# Side-chain swaps in a minibinder against 3-hexulose-6-phosphate synthase

This site on 3-hexulose-6-phosphate synthase poses a problem of polar chemistry. Acidic and basic side chains lie side by side, loops expose their backbone, and nonpolar surface comes in small patches. A binder has to replace the water around those polar groups with good partners while limiting repulsion between like charges.

Target sequence: MKLQLALDRMPKGDCFQVIEDTKESIDWIEVGTGVIKEYGMEIVRDIKKAFPQKTLVADMKTCDAGKHEASQAFEAGADITTVMAFSANQTIKDSLKVAEDCHGRIMIDLLGVKEEARIRELSDIGVDLVSLHFGKDMQEAGDLQEDDLFSLVHHHPYLDVAVAGGINLDSLSSILNHQPNTLIVGSGITKSTDRQGTAAKMKERMKNHEANNSNRQR

The starting design is an arginine-rich, three-helix minibinder of 67 residues: GRPSPAEREGDAARARRRRRARFGPPNRAARLTRRIRKILALGEPLEPAGRRVLARRRRRLARTLAQ

A model of the two together, with the target as the first chain:
């Protein structure tokens, strides 16, 4: 199970400090949409230069011009870039082709997707990595909304599933029971008084959860 | 300052080389093989969606091995 650090809505210097504090615990670094909008592709380049051995996700949230935007992210040094699931199939196909040619990956952001039929379409055109977006309003609605979110991918065990949205030490256990492949954590680490300790504790609980479930999985 | 066009091209080339080394044909083939094994471990008969994913991964594996 991967721990992805999401850097969003923060100054450039804080991005580097948070990565440095947490690098022993995190697997993937995400440059959030707001940070990309503030600093452009240069911050993606700078982070890849500083941490060349980490997998780097550019949260571009591409909706259109998939060939150009995916190329732009990979040229800057991203290993993964994000494309919105509500985009035209051709935008997604163009992005997937660029990723194959550049030896990168596309993460399809499922924000706004309500129907499993869209997941089937995405899988059929070659998507294999998706992110579930647990919005703030859904979190306030409680556990029933969490189960509905994961039901979108229940019949697609061959997808790599990442989950984002308000994940912290308190919410971790319920999310882990759905067995996602990647946890995307922003403020649950970046706004902690002990970023290093919080990231380490999250990664340790993720490892312990995997160990317990590997004895019961087929 | 900002990197020149030549510096950006050099940085992009280095990033592409790193991705190819980590995710290019040998490692892509290994990953596709693991993912094919994972589908087959679900048992038979596969759901229609699972059959389509398996067929696509087998085609991608064949293309990757031909490179």
């Amino acid at each position: 199970m991967k721990l992805q650090l999401a850097l969003d809505r923060m100054p450039k210097g804080d991005c580097f400090q948070v990565i440095e504090d947490t690098k022993e615990s995190i697997d993937w670094i995400e440059v959030g949409t707001g940070v990309i909008k503030e600093y452009g592709m240069e911050i993606v380049r700078d982070i890849k230069k500083a941490f060349p051995q980490k997998t780097l996700v550019a949260d571009m949230k591409t909706c259109d011009a998939g060939k150009h935007e995916a190329s732009q992210a990979f040229e800057a040094g991203a290993d993964i870039t994000t494309v919105m699931a509500f985009s035209a199939n051709q935008t997604i196909k163009d992005s997937l082709k660029v990723a194959e040619d550049c030896h990168g990956r596309i993460m399809i952001d499922l924000l706004g997707v309500k129907e499993e039929a869209r997941i089937r379409e995405l899988s059929d055109i070659g998507v294999d990595l998706v992110s579930l977006h647990f919005g703030k309003d859904m979190q306030e609605a409680g556990d029933l909304q969490e189960d509905d979110l994961f039901s979108l991918v229940h019949h697609h065990p061959y997808l790599d599933v990442a989950v984002a949205g308000g994940i912290n030490l308190d919410s971790l256990s319920s999310i882990l029971n759905h067995q996602p492949n990647t946890l995307i954590v922003g403020s649950g680490i970046t706004k902690s008084t002990d970023r290093q300790g919080t990231a380490a504790k999250m990664k340790e609980r993720m490892k312990n959860h995997e160990a317990n479930n590997s004895n019961r999985q087929r | 300052g900002r990197p020149s066009p030549a510096e950006r091209e050099g940085d992009a080339a280095r990033a592409r080389r790193r991705r190819r080394a980590r995710f290019g044909p040998p490692n892509r083939a290994a990953r596709l093989t693991r993912r094919i094994r994972k589908i087959l471990a679900l048992g038979e008969p596969l759901e229609p969606a699972g059959r389509r994913v398996l067929a696509r991964r087998r085609r991608r594996l064949a293309r990757t091995l031909a490179q």

All structures here are computed, and every verdict on binding comes from a predicted score for the interface rather than a measurement. Each variant is built on the best design so far and compared with it.

## Arg57 to His

Swapping Arg57 to His in binder helix 3 gives a variant that is predicted to bind worse. The arginine hydrogen-bonds to the backbone of target Tyr158, which the shorter histidine may be unable to reach. The variant has no reliable pose to confirm this.

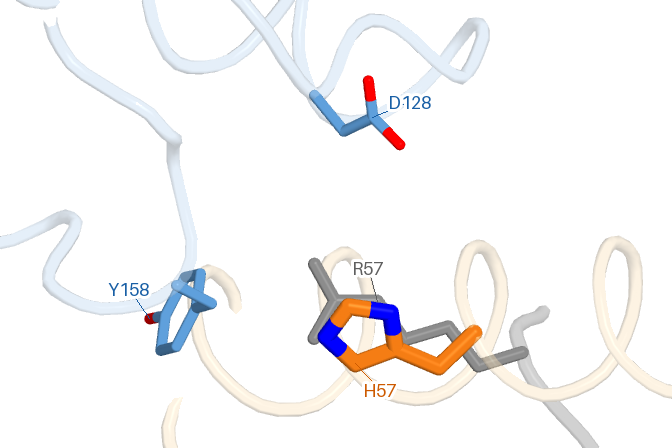
Arg57 to His, overlaid on the earlier pose near target Asp128 and Tyr158, with the old side chain gray, the new one orange and target residues blue. Only one of the repeated predictions is pictured each time, with dashes for its possible hydrogen bonds; a bond that most other predictions lack is treated as absent in the text.

## Lys38 to Trp

With Lys38 to Trp in helix 2, the binder is far inferior by the score. The lysine has no lasting contact with the target, and the variant cannot be placed with confidence, so contacts do not explain the drop.

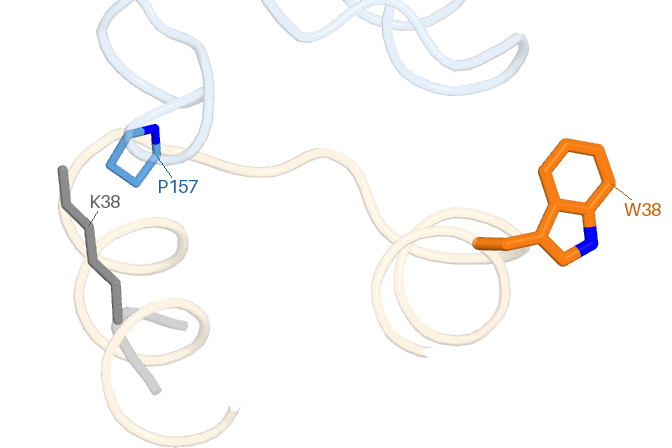
Lys38 to Trp, overlaid on the earlier pose beside target Pro157.

## Arg56 to Leu

The helix 3 variant Arg56 to Leu is predicted to bind far worse. Binder Arg56 hydrogen-bonds to the backbone of target Ser123 and rests against Gly126. A leucine side chain cannot donate that bond, a plausible cause, though its placement is uncertain.

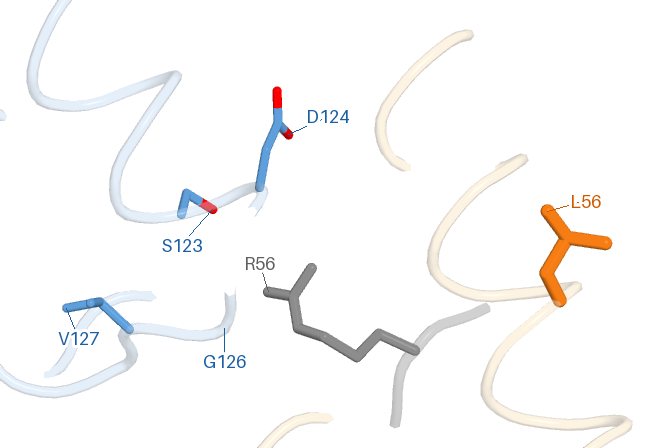
Arg56 to Leu, overlaid on the earlier pose near target Ser123, Asp124 and Gly126.

## Arg8 to Glu

Reversing a charge in helix 1, Arg8 to Glu, is inferior by the score. The arginine forms a salt bridge with target Glu42 while lying against the like-charged Arg45. Glutamate might suit Arg45, but it would probably repel Glu42, and no dependable pose emerges.

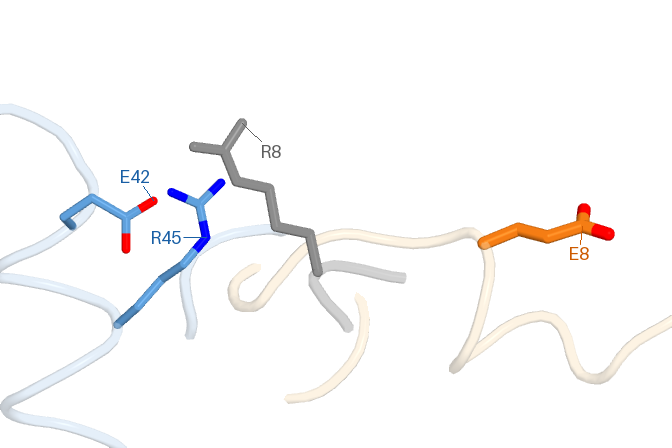
Arg8 to Glu, overlaid on the earlier pose with target Glu42 and Arg45.

## Val53 to Ile

Changing Val53 to Ile in helix 3 makes predicted binding worse. The valine sits against target Tyr158. Isoleucine is just one carbon larger, so space may be tight here, although the modelled complex is too uncertain to show a clash.

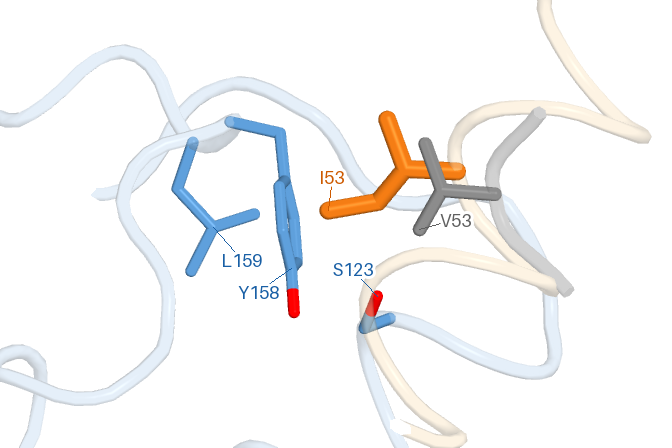
Val53 to Ile, overlaid on the earlier pose near target Ser123, Tyr158 and Leu159.

## Ala49 to His and Arg56 to Leu

Together, Ala49 to His and Arg56 to Leu in helix 3 are far inferior by the score. Binder Ala49 only grazes target Tyr158, while Arg56 bonds to the Ser123 backbone. The new contacts are unresolved. Leu56 alone already causes a large drop, so this says little about the histidine.

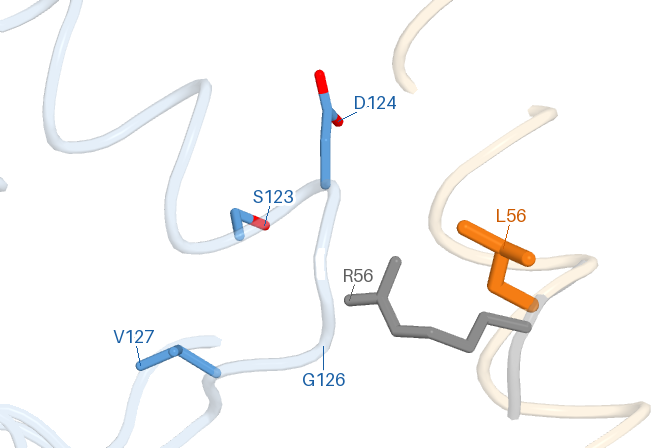
Arg56 to Leu in the double variant, overlaid on the earlier pose near target Ser123 and Gly126.

## Arg8 to Lys and Ala49 to Lys

A binder carrying both Arg8 to Lys and Ala49 to Lys is predicted to bind far worse. Lys8 keeps the charge but may pair less well with target Glu42, and Lys49 puts a long cation where alanine brushes target Tyr158. With no trustworthy pose and neither swap tested alone, the blame cannot be divided.

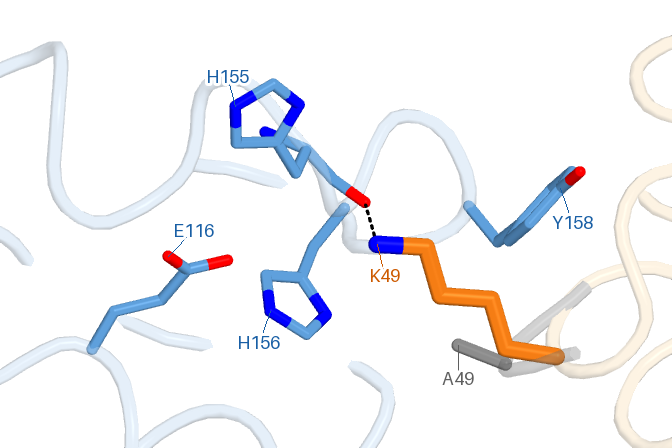
Ala49 to Lys with target Glu116, His155, His156 and Tyr158.

## Arg19 to Phe

Arg19 to Phe, in helix 1, is inferior by the score. This arginine hydrogen-bonds to the target backbone at Phe74, Ala78 and Cys102, and lies against Phe74, Asp79 and His103. The variant's pose is unclear, but a phenyl ring could at most replace the packing, leaving those backbone groups without their donor.

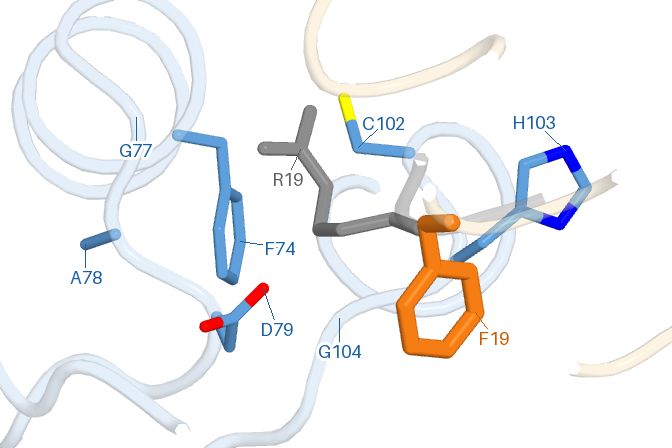
Arg19 to Phe, overlaid on the earlier pose among target Phe74, Ala78, Cys102 and His103.

## Arg52 to His

Predicted binding is far worse after the helix 3 swap Arg52 to His. The arginine leans on target Asp124 and forms a salt bridge with it. Histidine is shorter and mostly neutral, so it probably loses that pairing, though no convincing pose is available to check.

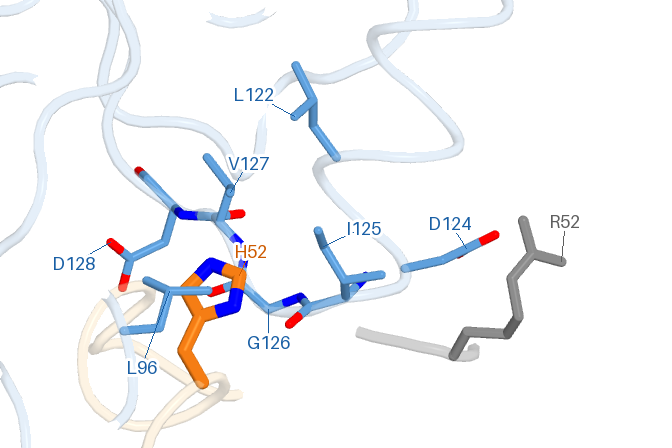
Arg52 to His, overlaid on the earlier pose near target Asp124, Ile125 and Gly126.

## Gly50 to His

With Gly50 to His in helix 3, the binder is far superior by the score. Glycine scarcely reaches target Tyr158, whereas histidine packs against it and hydrogen-bonds to the backbone of target His155. A polar ring seems well suited to a spot offering both aromatic surface and exposed backbone.

Helix 2 also gains packing, with binder Arg31 on target Arg105, Arg35 on Tyr158 and Lys38 on Pro157. These gains apparently outweigh losing the salt bridge from binder Asp11 to target Lys49 and the backbone bonds from binder Arg56 and Arg57 to target Ser123 and Tyr158. His50 is carried forward.

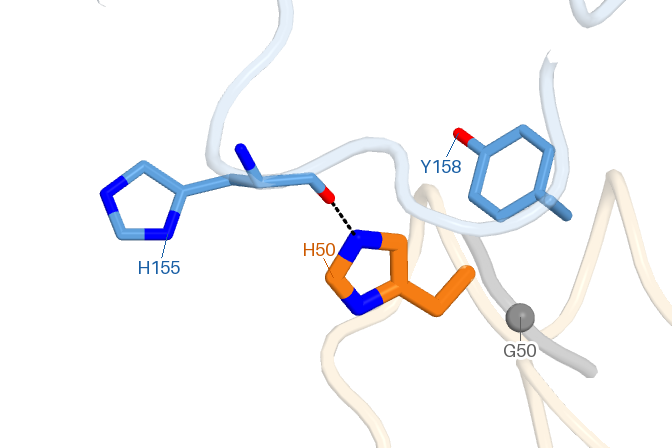
Gly50 to His with target His155 and Tyr158.

## Arg35 to Ile

On the His50 design, Arg35 to Ile in helix 2 is predicted to bind far worse. The arginine forms salt bridges with target Asp128 and Asp160 and bonds to the Tyr158 backbone. Isoleucine merely skims Tyr158. The binder also shifts, and its Arg52 loses the bridge to target Asp124, suggesting that Arg35 helps hold this design in place.

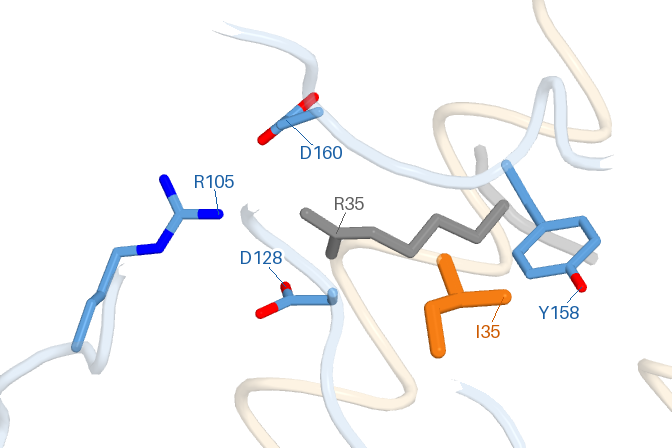
Arg35 to Ile with target Arg105, Asp128, Tyr158 and Asp160.

## Arg19 to His

The Arg19 to His variant is far inferior by the score to the best design so far, and it finds no well-defined pose. Histidine can donate hydrogen bonds, but probably cannot span the target backbone at Phe74, Ala78 and Cys102. Taken with the phenylalanine result, this suggests a need for both reach and donor groups.

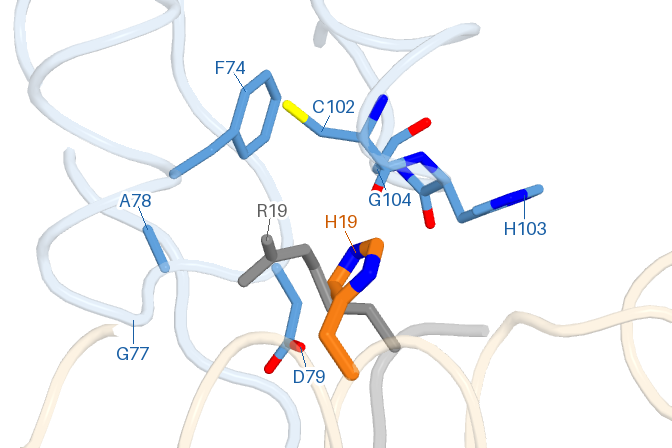
Arg19 to His among target Phe74, Ala78, Asp79, Cys102 and His103.

## Arg2 to Lys and Val53 to Asp

Combining Arg2 to Lys in the opening loop with Val53 to Asp in helix 3 makes predicted binding far worse. Position 2 loses only a faint contact with target Glu42. Asp53 still meets target Tyr158 but brings a negative charge close to Asp124. Binder Arg52 loses its bridge to Asp124, and His50 its packing on Tyr158. Repulsion at position 53 is the likelier cause, though neither swap is isolated.

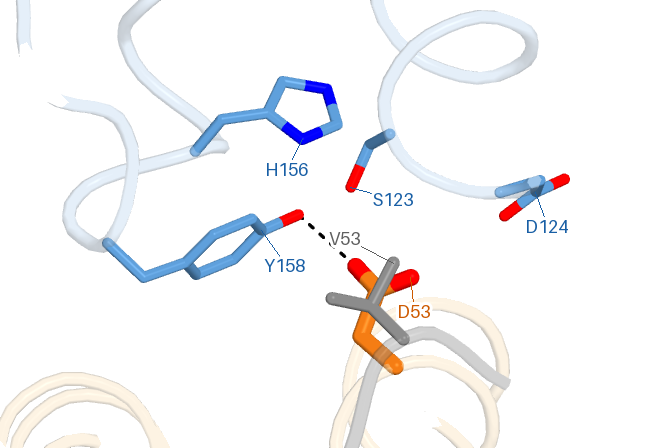
Val53 to Asp with target Ser123, Asp124, His156 and Tyr158.

## Ala49 to His

Added alone to the His50 design, Ala49 to His is predicted to bind better. Alanine hardly contacts target Arg120 and Asp124. Histidine packs against target Arg120 and His156 and hydrogen-bonds to Asp124 and Tyr158, so it appears to fill a polar gap.

Elsewhere, binder Asp11 regains its bridge to target Lys49, and binder Phe23 settles against target Ile80 and Gly104. Binder His50 loses its Tyr158 packing, and Arg56 gives up a backbone bond to target Ile125 and packing on Gly126. His49 is kept, and the earlier drop with Leu56 plausibly reflects the leucine, although that variant also lacks His50.

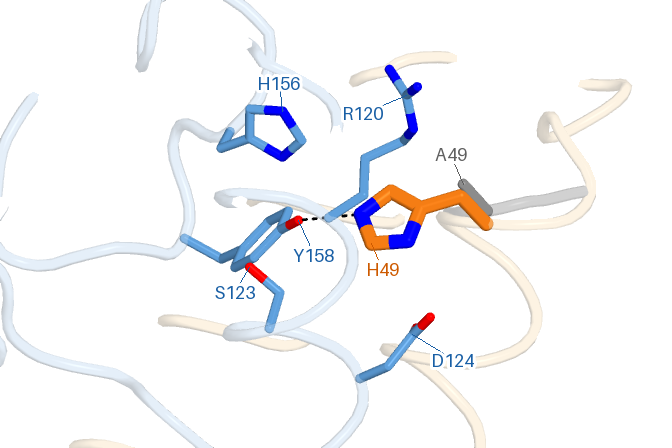
Ala49 to His with target Arg120, Asp124, His156 and Tyr158.

## Arg18 to Leu and Arg35 to Ile

The pairing of Arg18 to Leu in helix 1 with Arg35 to Ile in helix 2 is superior by the score, and both swaps are kept. Leu18 rests on target Pro52 as the arginine does, and may suit that nonpolar ring better. Ile35 gives up the bridge to target Asp160 and the Tyr158 backbone bond, but packs against Asp128 and Tyr158 and removes a positive charge near target Arg105. Binder His50 regains its Tyr158 packing, while Lys38 leaves target Pro157.

Ile35 is strongly unfavorable in the earlier variant, so context seems to matter. His49 may help seat it, or Leu18 may offset its cost. These variants cannot separate the two explanations.

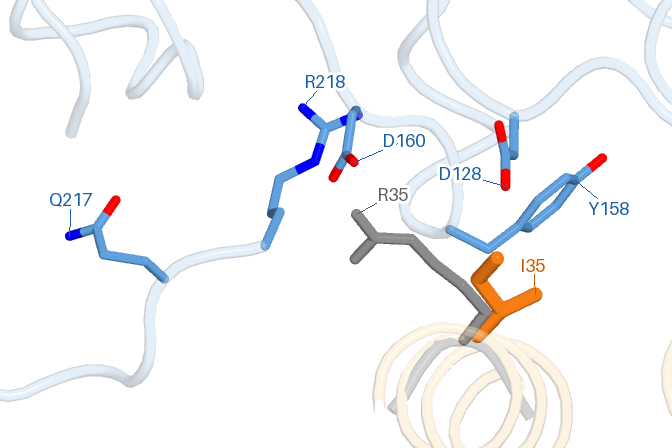
Arg35 to Ile in the double variant, with target Asp128, Tyr158 and Asp160.

## The resulting design

The overall best carries Arg18 to Leu, Arg35 to Ile, Ala49 to His and Gly50 to His. It has a confidently modelled interface and is predicted to bind far better than the start.

Final sequence: GRPSPAEREGDAARARRLRRARFGPPNRAARLTRIIRKILALGEPLEPHHRRVLARRRRRLARTLAQ

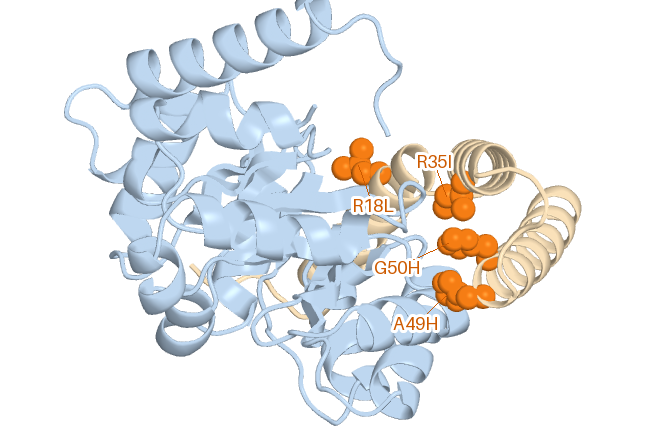
The whole final complex, with the target pale blue, the binder pale orange and the side chains that differ from the start as orange spheres.

## What this target wants from a binder

The predictions favor arginine where the target offers exposed backbone or an acid. That means binder position 19 for the backbone at Phe74, Ala78 and Cys102, positions 56 and 57 for the backbone from Ser123 to Val127, and positions 8 and 52 for Glu42 and Asp124.

Around target Tyr158, they favor histidines at binder positions 49 and 50, which can both pack and hydrogen-bond, and a compact valine at 53. Leu18 and Ile35 are supported only as a pair, with both histidines present.

By the same predictions, avoid shortening those arginines, putting tryptophan at 38, enlarging Val53 or placing an acid beside target Glu42 or Asp124.